The starting design was a helical minibinder of 72 residues, directed at a recombinase-like domain-containing protein from Streptomyces.

Target sequence: MTTDTWPYLDPHQSRHHEPTPYELKLARTLEEIFTRDGHDLADVVAGLNARQVHTPAGEPWTEETFRTEMHRLGA

Starting binder: MNMLERYAREVLEAESLERYKKNVLIAKFFAEGATDKELARIIERAARIIERGEASEETMREIKRELRRRLQ

Here is the predicted structure of the unmutated complex.
């Protein structure tokens, strides 16, 4: 079963041991972009949006939202 | 384990210079704003080496040594 909206991504800082499906898809897509397109911020944002890999809220990425999310995922 | 630490471990496990470089560049995105500042510094330095075209087996081994020390 899939929905247009994910259940809220829990903002709790208690991290599970395994990456989420979202995190895996994001990481795999970044690897592809780095191989094919480039690796600066603008290239990454464009590459994600072109592949329709969107934010958890279903929105296209911007440089600011991507930077914020990477900050969250690295914290 | 956060994504910075996850990708830093992927850097350690990379068996080729090509995979090492890719994993470092991905980890760099997670290093921005990271709370583990020492780990972030190692990754950022590794990324700079790659971006300057100076990555080699030797520099990879040096970076991996630092990562192993930091990650236990």
């Amino acid at each position: 079963m899939t929905t247009d909206t994910w259940p809220y991504l829990d903002p709790h800082q208690s991290r599970h041991h395994e990456p989420t499906p979202y995190e895996l898809k994001l990481a795999r897509t970044l690897e592809e972009i780095f191989t094919r397109d480039g690796h600066d911020l603008a290239d990454v944002v464009a590459g994600l949006n072109a592949r329709q890999v969107h934010t958890p809220a279903g929105e296209p990425w911007t440089e600011e939202t991507f930077r914020t999310e990477m900050h969250r995922l690295g914290a | 384990m956060n994504m910075l630490e996850r990708y830093a471990r992927e850097v350690l496990e990379a068996e080729s210079l090509e995979r090492y470089k890719k994993n470092v560049l991905i980890a760099k995105f997670f290093a921005e704003g990271a709370t583990d500042k020492e780990l972030a510094r190692i990754i950022e330095r590794a990324a700079r080496i790659i971006e300057r075209g100076e990555a080699s087996e030797e520099t990879m081994r040096e970076i991996k040594r630092e990562l192993r020390r930091r990650l236990q």

All structures and binding effects described here were computed, not measured.

The binder's second helix laid Leu25, Ile26, Phe29 and Phe30 against a largely hydrophobic target patch that included Phe34, Phe66, Met70 and Leu73. From its first helix, Met3 packed against target Glu23 and Leu73 and shared a backbone hydrogen bond with the latter. Binder Asn2, Tyr7 and Lys22 supplied further hydrogen bonds. Each step modified the incumbent, the best design so far.

## Step 1: L25W

Binder Leu25, which lay against target Phe34 and His39, became tryptophan. Predicted affinity was essentially unchanged, and the incumbent stayed. The indole met the same residues, so its extra surface apparently added little.

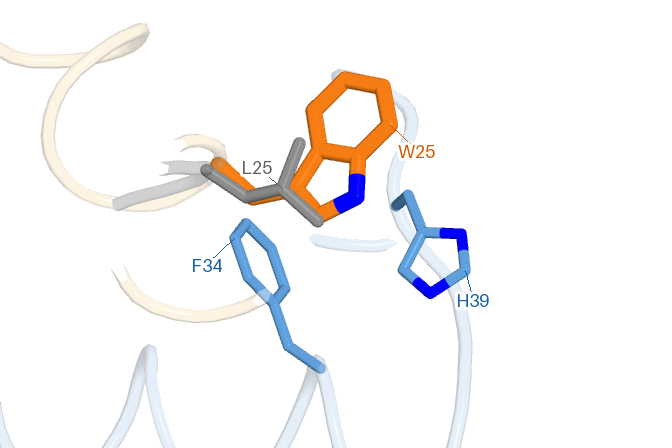
L25W, with the old side chain in gray, the new one in orange, and target Phe34 and His39 in blue. These views use one predicted model apiece and draw its polar contacts as dashes; the discussion ignores those that don't recur across predictions.

## Step 2: L4Q, R6K, F29V, E51G

Binder Phe29 had contacted target Phe34, Val44, Phe66 and Met70, and Arg6 had rested on target Pro19. Leu4 only grazed the target, and Glu51 had no lasting contact. The variant was a poorer predicted binder and could not be placed reliably. Valine may have been too short to fill the space left by the ring, though its effect was not isolated.

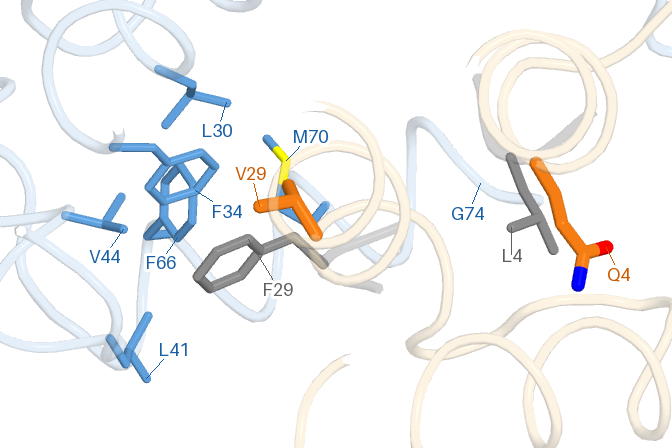
F29V and L4Q, with target residues including Phe34, Phe66, Met70 and Gly74.

## Step 3: L25M

Methionine replaced binder Leu25 beside target Phe34 and His39. Predicted binding held level, and leucine was retained. The flexible chain kept only the Phe34 contact, suggesting that touching His39 was dispensable.

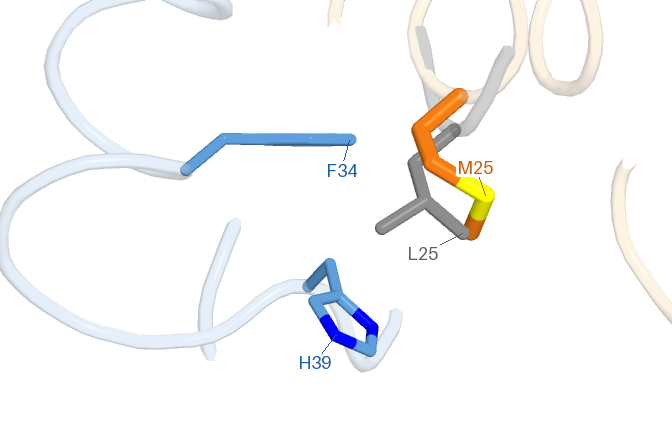
L25M beside target Phe34 and His39.

## Step 4: M1A, M3R

Binder Met1 had brushed target His16, while Met3 had sat against target Glu23 and Leu73. Together the substitutions were predicted to weaken binding. No dependable pose emerged; a charged arginine plausibly suited the nonpolar Leu73 surface less well than methionine.

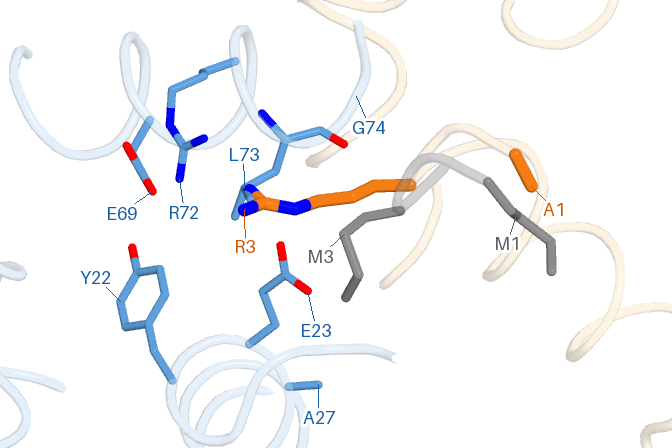
M3R and M1A overlaid on the earlier pose, with target residues including Glu23 and Leu73.

## Step 5: E51D

Binder Glu51, on the third helix and without a stable target partner, was shortened to aspartate. Predicted affinity stayed about the same, and the substitution was not kept. Aspartate preserved the charge and likewise did not engage the target.

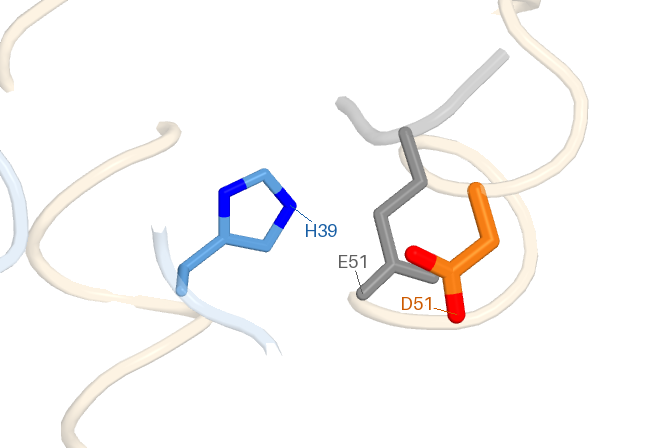
E51D, shown with target His39.

## Step 6: K22R, F30S

Binder Lys22 had hydrogen-bonded to target Thr35, and Phe30 had covered target Met70 and Leu73. Predicted affinity decreased, and the binding geometry became uncertain. Exchanging an aromatic ring for a small polar group seemed a likelier cause than exchanging two cations.

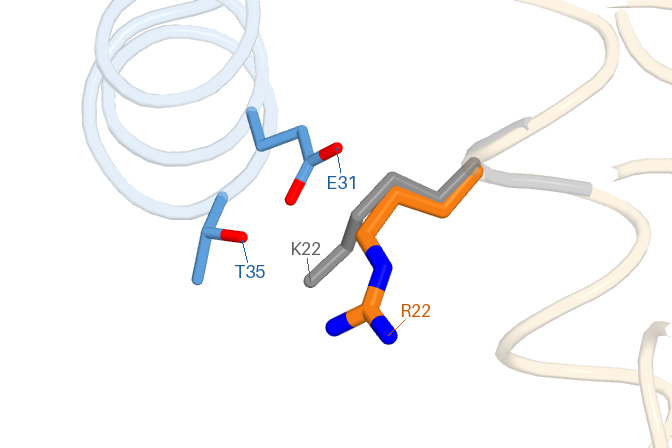
K22R superimposed on the earlier pose, near target Glu31 and Thr35.

## Step 7: L4Y, T35L

Binder Leu4 had skimmed target Leu73 and Gly74, and binder Thr35 had skimmed target Gly74 and Ala75. The pair made no appreciable difference to predicted binding, so the incumbent stood. The new Tyr4 packed against Gly74, while binder Tyr7 lost its hydrogen bond to target Glu31. These changes may have cancelled or simply mattered little.

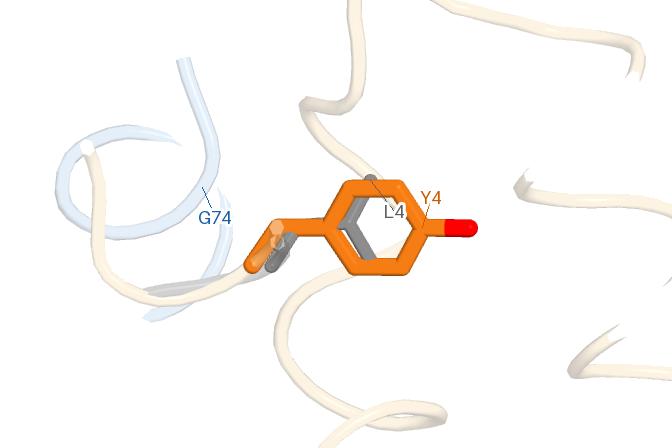
L4Y next to target Gly74.

## Step 8: N2M, F29I

Binder Asn2 had hydrogen-bonded to the backbone of target Gly74 and Ala75, and Phe29 had occupied the hydrophobic patch. This combination was a poorer predicted binder, with no trustworthy placement. Methionine could not reproduce the amide's hydrogen bonds, and isoleucine, branched next to the backbone like valine, may have fitted the helix or patch badly.

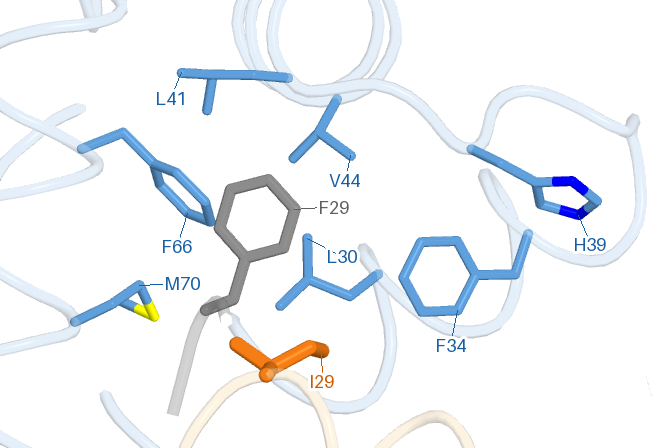
F29I among target residues including Phe34, Val44, Phe66 and Met70.

## Step 9: L4A, R6G

Both substitutions trimmed the binder's first helix, where Leu4 lightly touched target Leu73 and Gly74 and Arg6 leaned on target Pro19. Predicted affinity was comparable, and neither was adopted. Ala4 kept the glancing contacts while Gly6 lost Pro19, implying that the arginine had contributed little.

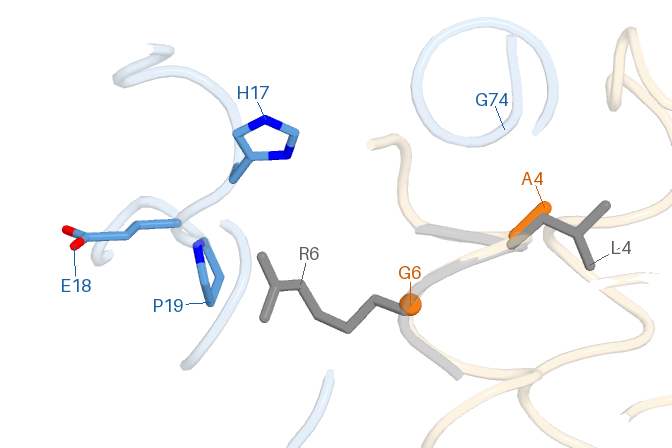
R6G and L4A, with target His17, Glu18, Pro19 and Gly74.

## Step 10: E10R, F29L

Binder Glu10 had lacked a consistent partner, whereas Phe29 had touched target Phe34, Val44, Phe66 and Met70. Predicted affinity increased greatly, and this variant became the incumbent.

Arg10 formed a salt bridge with target Glu31, and Leu29 nestled against target Leu30, Phe34, Phe66 and Met70. Binder Leu25 picked up target Asp37, while Lys22 lost its hydrogen bond. The charge reversal probably complemented Glu31, and leucine offered hydrophobic packing in a shape that helices accept more readily than valine or isoleucine. The two contributions could not be separated.

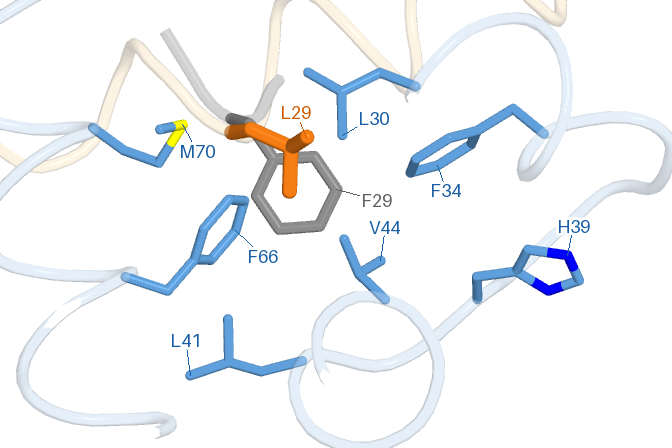
F29L among target residues including Leu30, Phe34, Phe66 and Met70.

## Step 11: M1P, N2S, R6Y, K22I

In the new incumbent, Met1 grazed target His17, Asn2 bonded to the target's terminal backbone, Arg6 met target Pro19, and Lys22 lay on target Glu31 and Phe34. The substitutions were jointly predicted to strengthen binding and were carried forward.

Pro1 packed against His17, Ser2 against target Gly74, Tyr6 against Pro19 and Ile22 against Glu31. Binder Leu25 shifted from target Asp37 back to His39. Ring packing along the target loop may have outweighed the lost Asn2 hydrogen bonds, but no single substitution could be credited.

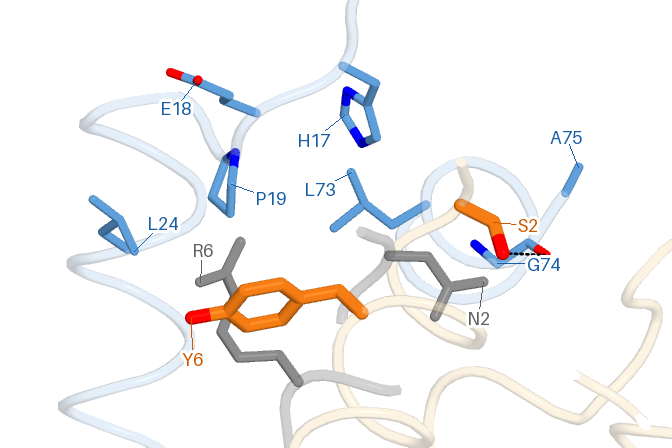
N2S and R6Y, with target residues including Pro19, Gly74 and Ala75.

## Step 12: R19K, L25V

At this stage binder Arg19 formed a salt bridge with target Glu31, and Leu25 contacted target Phe34 and His39. The variant was a much poorer predicted binder. Lys19 found no steady partner, and Val25 reached only Phe34. Since methionine had given up His39 without penalty, the lost salt bridge or valine's short, branched shape seemed the better explanation.

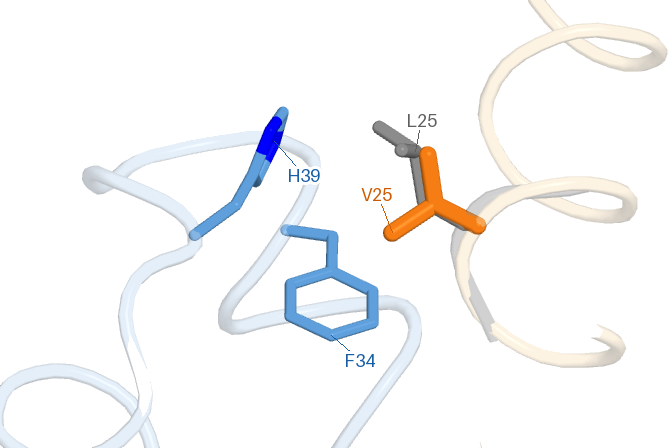
L25V facing target Phe34 and His39.

## Step 13: Y7W

Binder Tyr7, resting on target Ala27, was enlarged to tryptophan. The result was a better predicted binder and took over as incumbent. Trp7 stayed on Ala27, whose small side chain plausibly left room for a broader ring. Elsewhere, binder Arg19 gained a hydrogen bond to target Thr35, Phe30 reached target Leu30, and Leu29 lost target Met70, so some benefit may have come from the interface resettling.

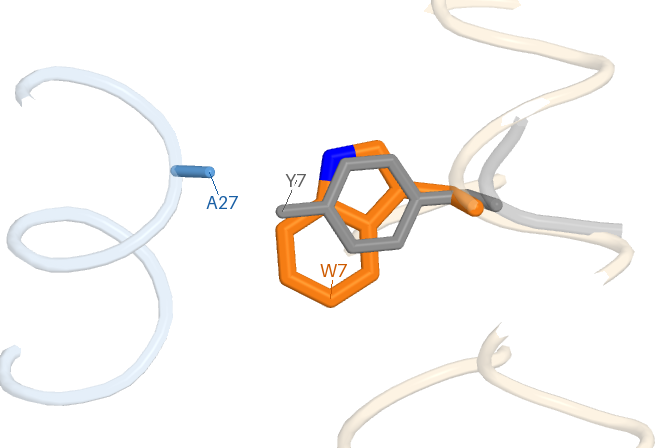
Y7W over target Ala27.

## Step 14: R10K, G33S

Binder Arg10 had paired with target Glu31, and Gly33 had made faint contact with target His71 and Ala75. Predicted affinity decreased. Ser33 packed against His71 and hydrogen-bonded to its backbone, but Lys10 did not maintain the salt bridge. As at position 19, arginine's reach and forked tip may have mattered beyond charge alone.

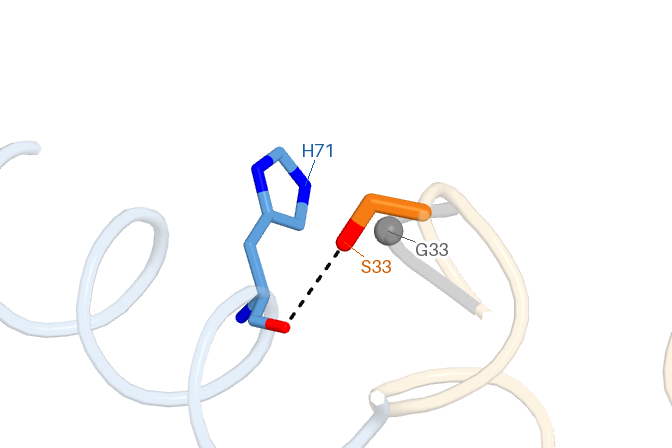
G33S beside target His71.

## Step 15: I26F

Phenylalanine replaced binder Ile26, which had fitted against target Leu30, Glu31 and Phe34. This alone was predicted to weaken binding sharply. The binder adopted a different pose, with the ring against target Leu26, Ala27, Leu30 and Met70. The original arrangement probably had no room for it.

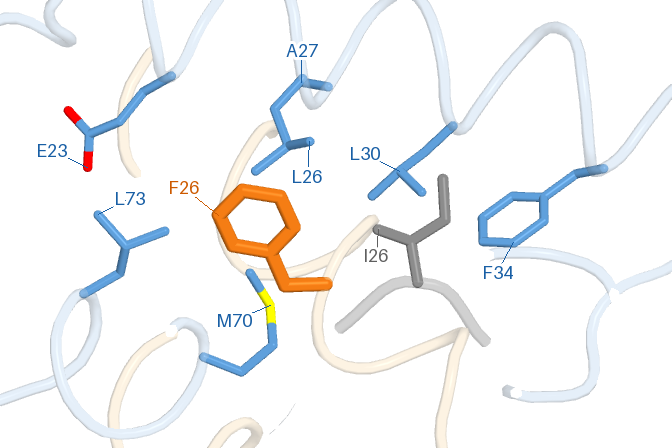
I26F with target residues including Leu26, Ala27, Leu30 and Met70.

## Step 16: R19E, L25R, I26V, L29V

Binder Arg19 had hydrogen-bonded to target Thr35, while Leu25, Ile26 and Leu29 had clustered around target Phe34. A large decrease in predicted affinity followed, leaving no credible pose. Shrinking or charging that cluster likely disrupted its packing, and Glu19 may have repelled target Glu31.

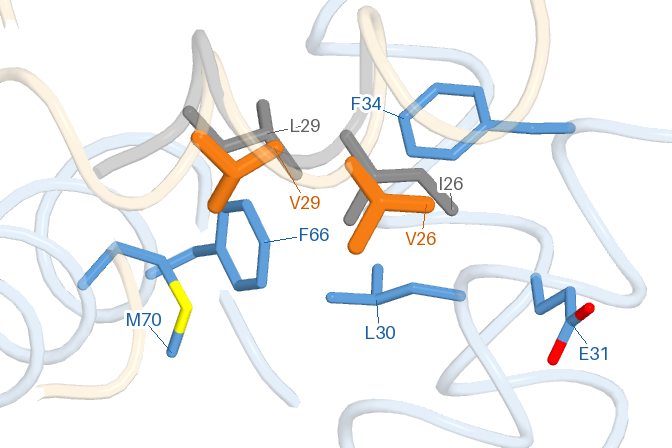
L29V and I26V, with target Leu30, Glu31, Phe34, Phe66 and Met70.

## Step 17: M3P, L25K, G33S, T35E

Binder Met3 had shared its backbone hydrogen bond with target Leu73, and Leu25 had lain on target Phe34 and His39. In the binder's loop, Gly33 had brushed the target and Thr35 had contacted target Ala75. The set was predicted to weaken binding greatly, and its placement was unresolved. Proline, lacking a backbone NH, may have disturbed the pairing with Leu73, while the new charges may have spoiled nonpolar contacts.

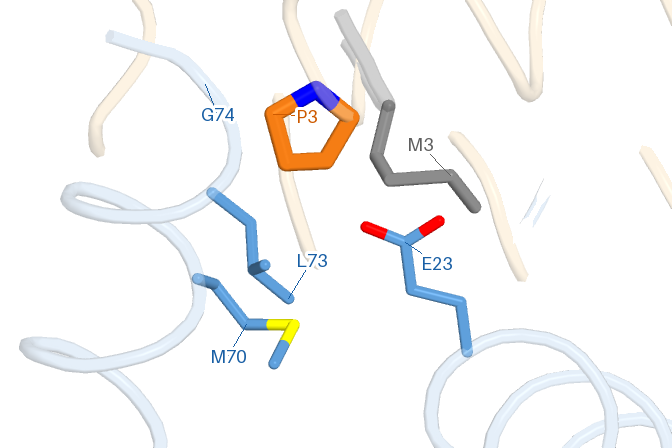
M3P near target Glu23, Met70, Leu73 and Gly74.

## Step 18: L4F

Binder Leu4, in marginal contact with target Leu73 and Gly74, became phenylalanine. Predicted affinity decreased steeply. Phe4 packed against Gly74, binder Trp7 gained contact with target Glu31, and Arg19 lost its hydrogen bond to target Thr35. These contacts did not readily explain so large a drop, particularly as tyrosine had been tolerated here in an earlier background.

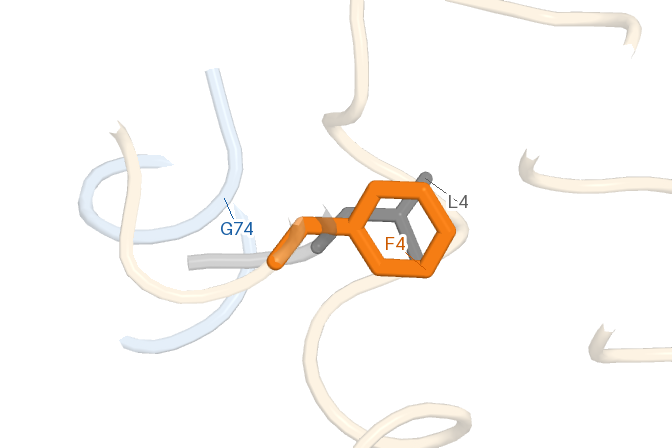
L4F next to target Gly74.

## The final design

The best design was the incumbent from step 13, carrying M1P, N2S, R6Y, Y7W, E10R, K22I and F29L. It was a far better predicted binder than the start, with a confidently modelled interface.

Final binder: PSMLEYWARRVLEAESLERYKINVLIAKLFAEGATDKELARIIERAARIIERGEASEETMREIKRELRRRLQ

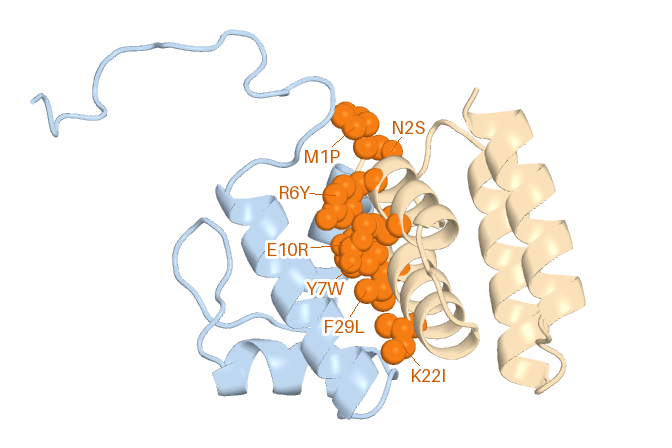
The final complex, with the target in pale blue, the binder in pale orange, and side chains that differ from the start as orange spheres.

## What the predictions favored

The predictions favored a hydrophobic face on the binder's second helix: Leu25, Ile26 and Leu29 around target Phe34, and Phe30 against target Leu30, Met70 and Leu73. Position 25 also accepted methionine or tryptophan, whereas position 26 strongly preferred isoleucine to phenylalanine. On the first helix, they favored Met3 against target Leu73, Tyr6 on target Pro19 and Trp7 on target Ala27, the last being the only gain traced to a single substitution. Arginines at binder positions 10 and 19 supplied polar links to target Glu31 and Thr35.

The predictions argued against phenylalanine at binder position 4 in the final background. With less certainty, because these substitutions came in combinations, they also disfavored lysine at 10 or 19, valine or isoleucine at 29, valine or a positive charge at 25, serine at 30, and arginine or proline at 3.